# A nanobody against a Pseudomonas DUF1700 protein, variant by variant

The surface this nanobody covers is helical and rich in acidic side chains, with hydrophobic residues set among them. It belongs to a DUF1700 domain-containing protein from Pseudomonas, and the sequence shown may be one domain of that protein. Nothing here is measured: the structures are models, and every statement about binding comes from a prediction.

Target: MNRIEFLKELSSSLTELPAAERADIMEDFEEHFANGKVEGKTEEEISKALGKPQQIGKDLSANYHIEKAETTVSTGNI

Starting nanobody: QVQLQESGGGLVQAGGSLRLSCTVSGRTLPAYTLGWFRQAAGKGREFVAAMRWLSGRTYHTDSVKGRFTISKDSAKNTMYLQMNSLKPEDTAVYYCAHGNPGRDVRDLGIYSNWGQGTQVTVSS

Predicted complex (target, then binder):
């Protein structure tokens, strides 16, 4: 899977997040691909090391909801 | 749950150096932010430096630029803060913090997990 395909699938798995949060996550991954290229890695090698983009997006979205729930409980619950 | 362990604090004379470590354990994701904050006695926590873990991009507050360097060892899941040319005003408890990738790494609100802190004391 090349960089464009990876990032497209990742972005489509993050639609539950606020647009600002999604954009920030996408920037971090774009920089990771750029760094791997400088190190002489192919886009396929970088993508394989990261794992499946849809699963990564699901995990990031779930983690966002867990952290948001914990924050709400600590500020609004007695 | 992410767990953070700081180490490397201590007492040092002005002009000296220390290296702080922050080791991350527990459930992590490929993309996250680690930050260094400090709190002097009687003051709030202030931003020192941060790293986006996946890309390795770094940020520093103006007062530490050129003196402090943030780095990582991916194999050890450890972020470092190399502190050179230390001044008495650098005296504080230094905290490691973990959060999702956010737009403003200086914002305390993006960090949901914190270490216990390590004391850095710089004598004149």
């Amino acid at each position: 899977m090349n960089r464009i395909e990876f990032l497209k699938e990742l972005s489509s798995s993050l639609t539950e997040l606020p647009a600002a949060e999604r954009a920030d996550i996408m920037e971090d991954f774009e920089e990771h691909f750029a760094n791997g290229k400088v190190e002489g890695k192919t886009e396929e090698e970088i993508s394989k090391a990261l794992g499946k983009p849809q699963q990564i997006g699901k995990d990031l979205s779930a983690n966002y909801h867990i952290e948001k729930a914990e924050t709400t409980v600590s500020t609004g619950n007695i | 749950q992410v767990q953070l362990q700081e180490s490397g604090g201590g007492l040092v004379q002005a002009g000296g150096s220390l290296r702080l470590s922050c080791t991350v354990s527990g459930r992590t994701l490929p993309a996250y932010t680690l930050g260094w904050f400090r709190q002097a006695a009687g003051k709030g926590r202030e931003f020192v430096a941060a790293m986006r873990w996946l890309s390795g991009r770094t940020y520093h507050t103006d007062s530490v630029k050129g003196r402090f360097t943030i780095s990582k060892d991916s194999a050890k899941n450890t972020m470092y803060l190399q502190m050179n040319s230390l001044k008495p005003e650098d005296t504080a408890v230094y905290y490691c913090a973990h959060g999702n990738p956010g737009r403003d790494v200086r914002d305390l609100g993006i960090y949901s997990n914190w270490g216990q802190g390590t004391q850095v004391t710089v004598s004149s």

Numbering is sequential along each chain, with no antibody scheme applied. At the start, the binder's CDR1 lies against target F29, I56, D59, L60 and N63. CDR2 meets target D28, F29, E31, H32 and N35, while CDR3 reaches target A20, D24, I25, N63 and E67. Mutations are always in the binder. Each variant is built on and compared with the template, the best design so far.

## 1. L29F/S55G

Predicted affinity is lower with L29F/S55G. In CDR1, the binder's L29 rests against target D59, L60 and N63, and phenylalanine keeps only D59 and L60. In CDR2, S55 hydrogen-bonds to target D28, E31 and N35, whereas glycine retains just the backbone bond to N35. The missing hydroxyl and the ring's poorer fit are both plausible costs. The starting design remains the template.

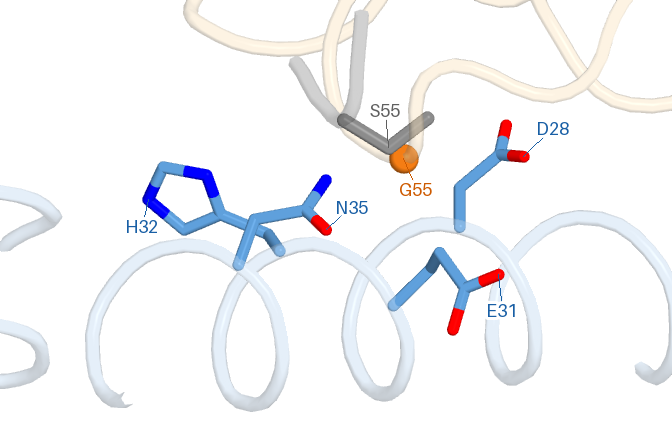
S55G is shown near target D28, E31, H32 and N35, with the old side chain gray, the new one orange and target residues blue. Each close-up shows one of several predicted models, with close polar atoms joined by dashes; the discussion ignores those that don't recur across predictions.

## 2. S55D/R57I/N100T

S55D/R57I/N100T brings a large predicted loss and is set aside. The model cannot place this variant reliably, so explanations must come from the template. Aspartate at 55 would put a negative charge beside target D28 and E31, and isoleucine cannot make R57's salt bridge to E31. In CDR3, threonine may miss the hydrogen bonds that N100 makes to target N63 and E67.

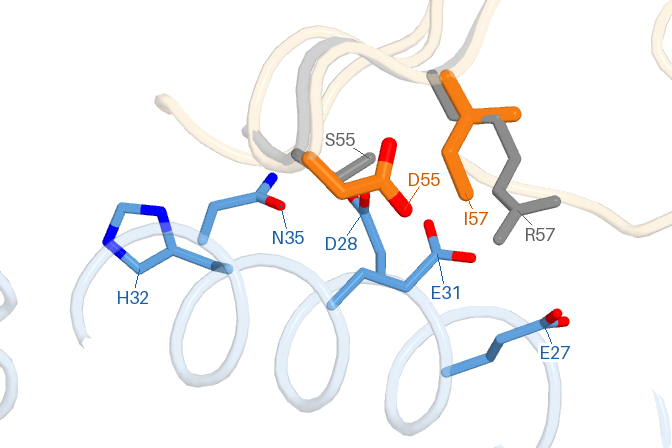
S55D and R57I are overlaid on the template's pose near target E27, D28, E31, H32 and N35.

## 3. R52N/S55Y/P101Y

With R52N/S55Y/P101Y, predicted affinity decreases sharply, and the template stands. Again the binder's position is uncertain. CDR2 gives up R52, a positive side chain lying against target D28, and takes a bulky ring in place of the small serine. Another tyrosine replaces P101, which contacts target I25 from CDR3. Lost charge or crowding could be responsible.

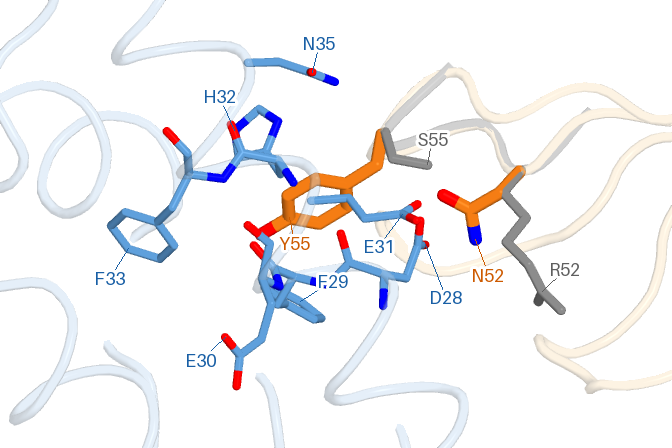
S55Y and R52N are overlaid on the template's pose near target D28, F29, E31, H32 and N35.

## 4. A31N

The predicted effect of A31N is negative, so it is not kept. Both alanine and asparagine at this CDR1 position contact target F29. Elsewhere, binder P30, N100 and P101 pick up contacts, while S112 stops pressing against target E67. The contacts do not clearly explain the result, although a polar amide beside an aromatic ring, with no hydrogen bond to the target, may be a poor trade in this setting.

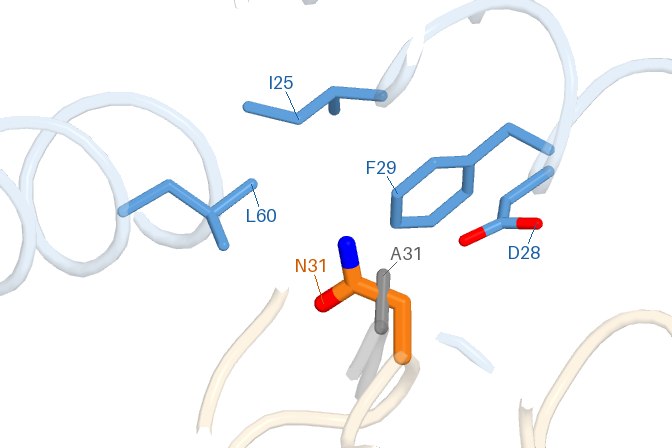
A31N is shown with target I25, D28, F29 and L60.

## 5. A31G/S55T/H98S

Predicted affinity is far lower for A31G/S55T/H98S, which is discarded. No dependable binding geometry emerges. Glycine removes the methyl group that meets target F29, and H98 in CDR3 had only grazed target E67. Threonine keeps a hydroxyl at 55 but adds a branch that may not fit. None of the mutations can be blamed individually.

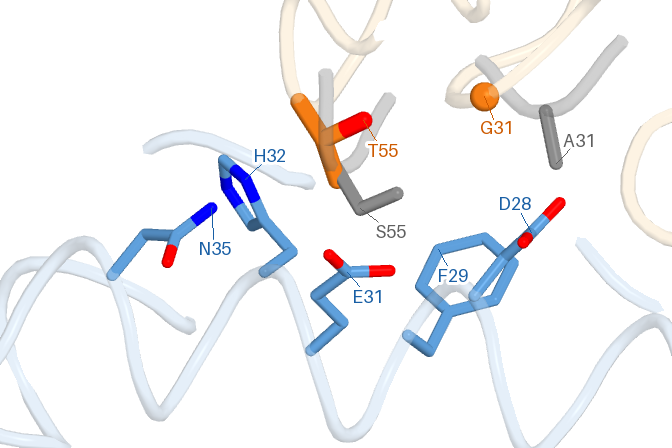
S55T and A31G are shown with target D28, F29, E31, H32 and N35.

## 6. P30W/A31S

P30W/A31S gives a predicted loss and leaves the template unchanged. In CDR1, P30 contacts target I56, and tryptophan reaches both I56 and L50. Serine at 31 exchanges the contact with target F29 for a hydrogen bond to D28, while binder S112 loses its close fit against target E67. The new interactions look reasonable, a reminder that added contacts need not improve a prediction.

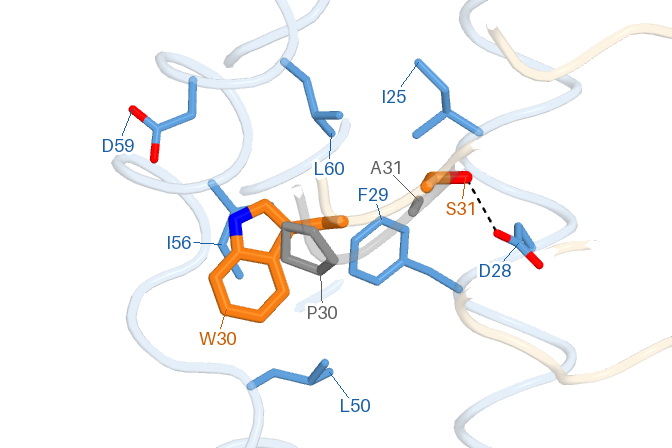
P30W and A31S are shown with target D28, F29, L50, I56 and L60.

## 7. P30M/S55H/R103E

The predicted effect of P30M/S55H/R103E is strongly negative, and it goes no further. The model finds no trustworthy placement. R103 in CDR3 lies against target A20 and D24, so glutamate there would probably be repelled by the acidic helix. Histidine also puts a ring into the serine's hydrogen-bonding site, and methionine removes a proline's constraint on CDR1 beside target I56.

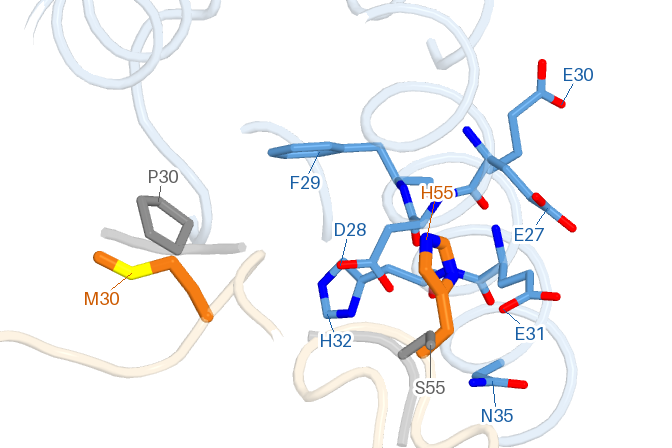
S55H and P30M are overlaid on the template's pose near target D28, F29, E31, H32 and N35.

## 8. L29Y/R57Q

A large predicted loss follows L29Y/R57Q, and neither mutation is retained. How this variant would sit is unresolved. Tyrosine may be too bulky for the leucine's place against target D59, L60 and N63. Glutamine can hydrogen-bond, but it lacks the charge for R57's salt bridge with target E31.

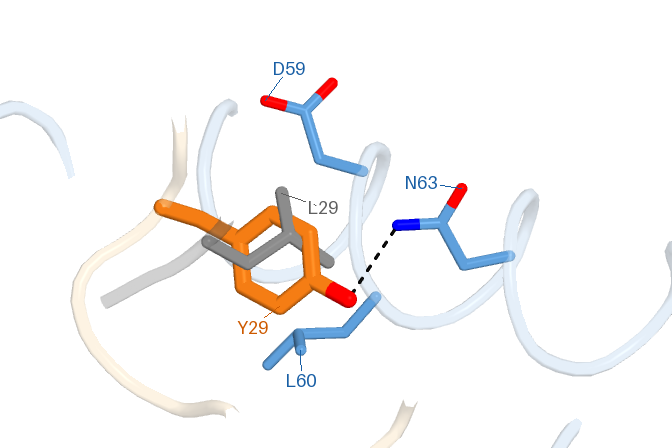
L29Y is shown with target D59, L60 and N63.

## 9. R52S/L54V

R52S/L54V lowers predicted affinity steeply, so the starting design is still the template. The modelled complex is too uncertain to read. In the template, L54 lies against target D28, F29 and H32, with a backbone hydrogen bond to H32, and R52 also meets D28. Shortening both side chains plausibly takes hydrophobic contact and favorable charge out of CDR2 together.

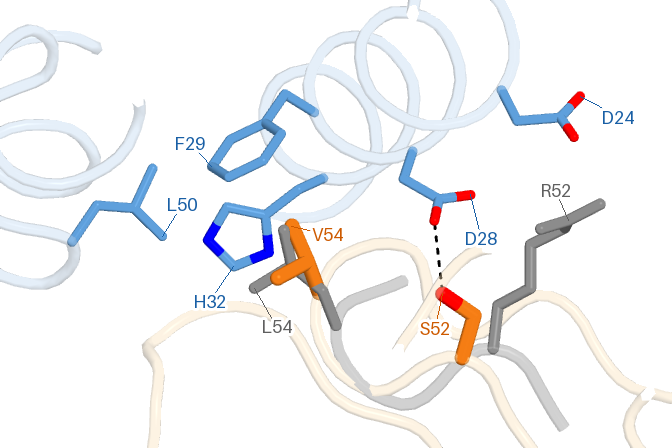
L54V and R52S are shown with target D24, D28, F29, H32 and L50.

## 10. S112N

Predicted affinity increases with S112N, and this variant becomes the template. Serine at this CDR3 position hydrogen-bonds to target E67 and lies against it, whereas asparagine only brushes it. Binder R103 now forms a salt bridge with E67, and S55 takes up a close contact with target D28 as R52 gives one up. The mutation is isolated, so the credit is its own, but the benefit may be indirect, through the arrangement of the loop.

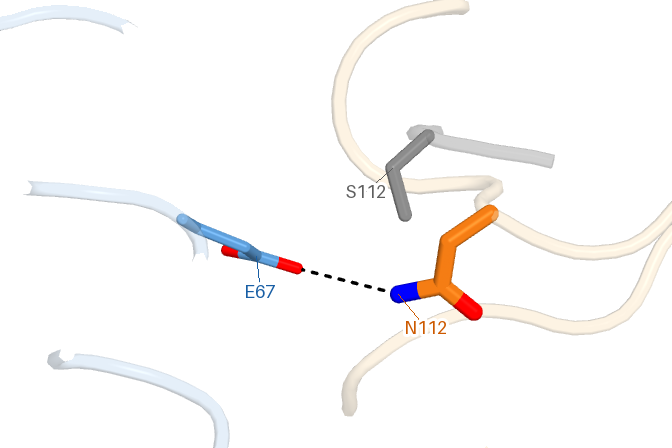
S112N is shown beside target E67.

## 11. P101V/G102A

P101V/G102A yields a predicted gain, and both mutations are carried forward. At this stage P101 contacts target I25 and L60, and valine contacts D24 and I25 instead. Position 102 touches the target only lightly with either residue. Binder R103 loses its salt bridge to target E21 and gains a backbone hydrogen bond to D24, while R52 moves its salt bridge from target D24 to E27. Replacing adjacent proline and glycine residues changes the shapes CDR3 can adopt, which may seat it better.

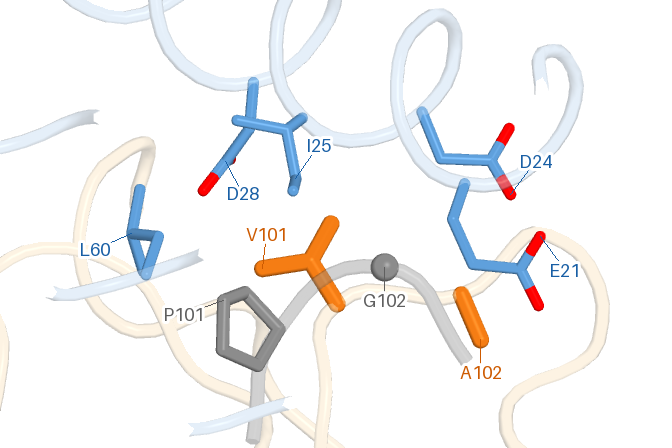
P101V and G102A are shown with target E21, D24, I25, D28 and L60.

## 12. L29K/L54Y

Predicted affinity falls a long way with L29K/L54Y, which is dropped. No reliable complex is obtained. Lysine might seem suited to target D59, but the leucine it replaces also covers the hydrophobic L60. Tyrosine must fit where L54 meets target F29 and H32. Either change could spoil a close fit.

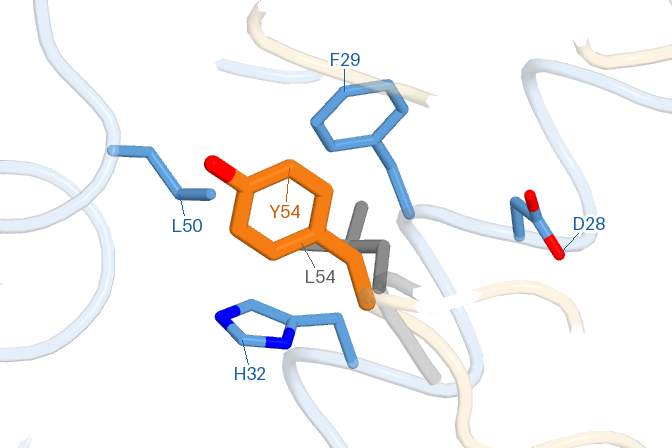
L54Y is shown with target D28, F29, H32 and L50.

## 13. L29I/A31V

For L29I/A31V the predicted effect is negative, and the template stays. Isoleucine keeps target D59 and L60 but loses N63, just as phenylalanine did. Valine at 31 holds the contact with target F29 and adds L60. Both mutations preserve hydrophobic character, which suggests that shape matters in this part of CDR1.

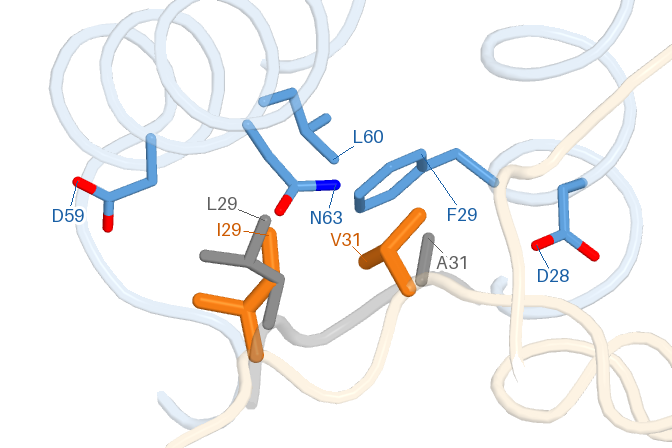
L29I and A31V are shown with target D28, F29, D59, L60 and N63.

## 14. L29V/L54M/S55M

The outcome for L29V/L54M/S55M is a large predicted loss, so it is not adopted. Valine at 29 also fails to contact target N63. Methionine at 54 keeps the leucine's neighbors but loses the backbone hydrogen bond to target H32. At 55, methionine lies along target E27, D28 and E31 without the serine's hydrogen bonds to D28, and binder R57 loses its salt bridge to E31. Binder R52 gains polar contacts, but these apparently do not compensate.

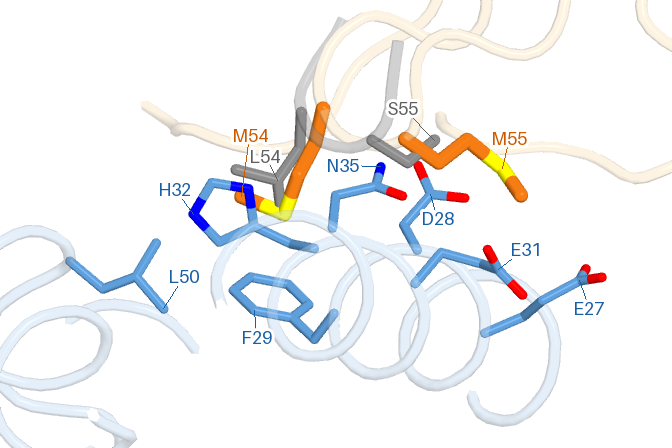
S55M and L54M are shown with target E27, D28, F29, E31, H32, N35 and L50.

## 15. G99S/G109S

Predicted affinity is higher with G99S/G109S, making this the new template. Neither CDR3 glycine has a lasting contact with the target, and of the serines only S99 skims target E67. The binder shifts as a whole: R52 trades its salt bridge with target E27 for one with D28, R57 comes against E27, and P30 meets target F29. Serine is less flexible than glycine and may steady the loop, though direct contacts explain little here.

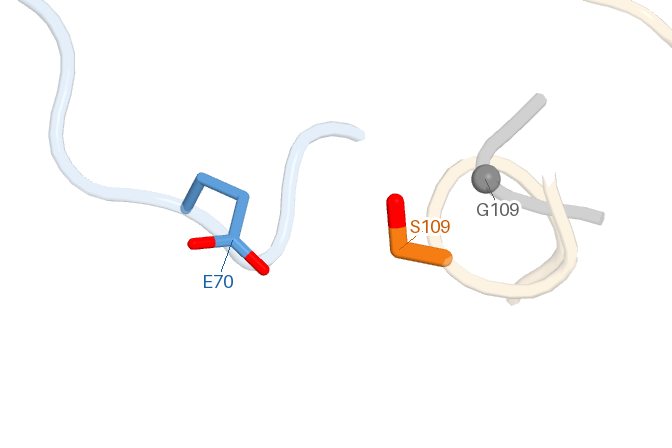
G109S is shown with target E70.

## 16. P30I/A31N/Y32F

P30I/A31N/Y32F has a positive predicted effect, and all three mutations enter the template. Binder position 30 moves from target F29 and I56 to L50, a hydrophobic partner suited to isoleucine. Asparagine at 31 leaves target F29 and hydrogen-bonds to D28. Binder position 32 has no persistent contact before or after. Binder L54 also reaches target L50, while V101 and N112 engage E67.

A31N alone was a predicted loss in variant 4, where it made no such hydrogen bond. Its new surroundings may suit it better, or the other mutations may outweigh its cost.

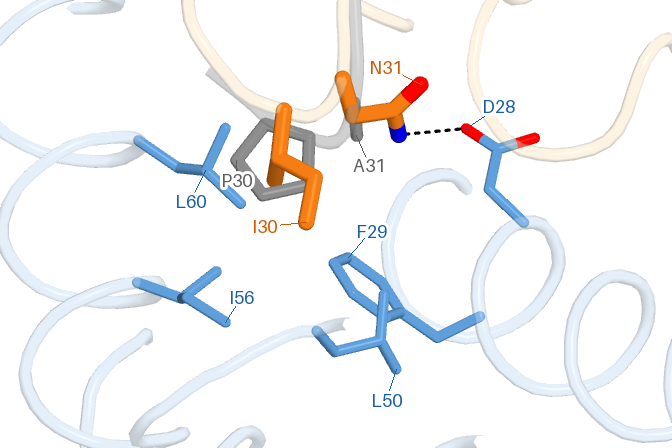
P30I and A31N are shown with target D28, F29, L50, I56 and L60.

## 17. R57K

Predicted affinity is essentially unchanged by R57K, and the template keeps its arginine. Binder R57 forms salt bridges with target E27 and E31, while lysine pairs only with E27. Since the neutral replacements both appeared in variants with large predicted losses, positive charge may matter more here than the exact pairing.

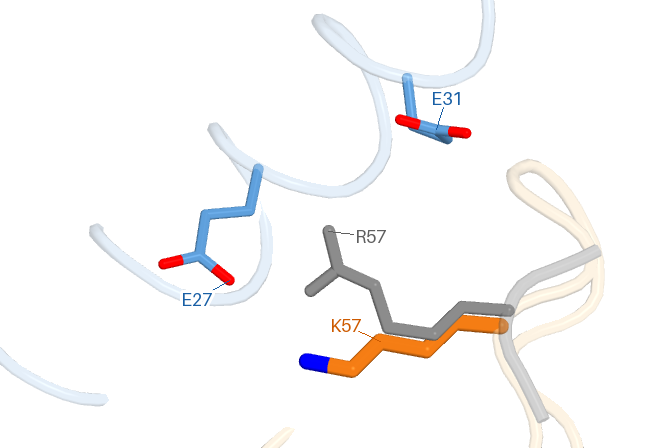
R57K is shown with target E27 and E31.

## 18. I30E/I110P

With I30E/I110P, predicted affinity decreases greatly, and the template is retained. Glutamate at 30 gives up the contact with target L50, lies against I56 and brings its charge close to target D59, where repulsion is likely. Position 110 in CDR3 only grazes target E67 either way, but proline may distort the loop. Binder L54 loses L50, and V101 and N112 lose interactions with E67, although S99 and N100 gain some.

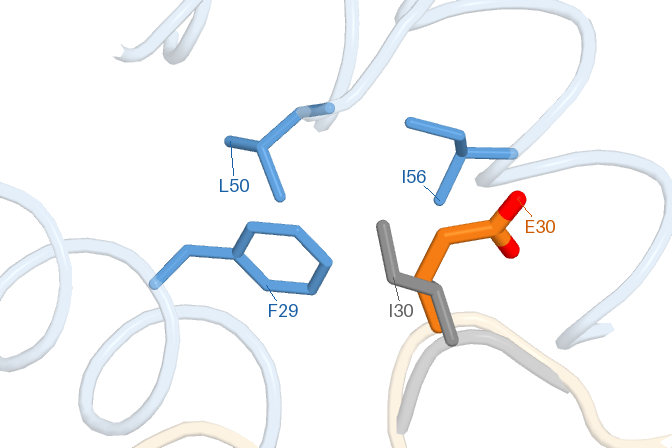
I30E is shown with target F29, L50 and I56.

## The final design

The best design overall is variant 16, whose predicted affinity is far higher than the start's and whose interface is modelled with confidence. It carries P30I/A31N/Y32F/G99S/P101V/G102A/G109S/S112N.

Final nanobody: QVQLQESGGGLVQAGGSLRLSCTVSGRTLINFTLGWFRQAAGKGREFVAAMRWLSGRTYHTDSVKGRFTISKDSAKNTMYLQMNSLKPEDTAVYYCAHSNVARDVRDLSIYNNWGQGTQVTVSS

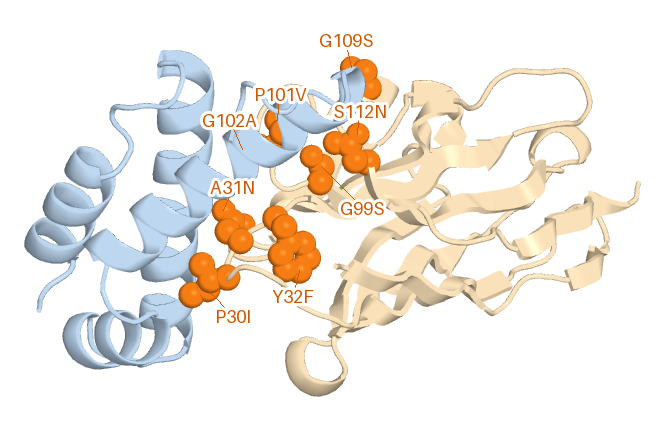
The whole final complex is shown with the target pale blue, the binder pale orange and side chains that differ from the start as orange spheres.

## What this target wants from a binder

The predictions favor positive and hydrogen-bonding side chains along the target's acidic helix. In the final model, binder R52 pairs with target D28, R57 with E27 and E31, and R103 with D24. Lysine is tolerated at 57. Binder N31 and S55 hydrogen-bond to target D28, and the backbone of S55 bonds to N35. Every variant replacing that serine has lower predicted affinity, although each also carries other mutations.

The hydrophobic contacts appear to need aliphatic side chains of the right shape. Binder L29 fits against target D59, L60 and N63, I30 against L50, and L54 against F29, H32 and L50. No variant replacing either leucine improves the prediction.

In CDR3, the favored design sets V101 against target Y64 and E67, bonds the backbones of A102 and R103 to target E21, and hydrogen-bonds N100 and N112 to E67. Small substitutions that may shape this loop are worth exploring even where they hardly touch the target.

The predictions argue against acidic residues at binder positions 30, 55 and 103, aromatic rings at 29, 54 and 55, and removal of the CDR2 positive charges. These cautions come from combined mutations, so they describe patterns rather than the separate cost of each change.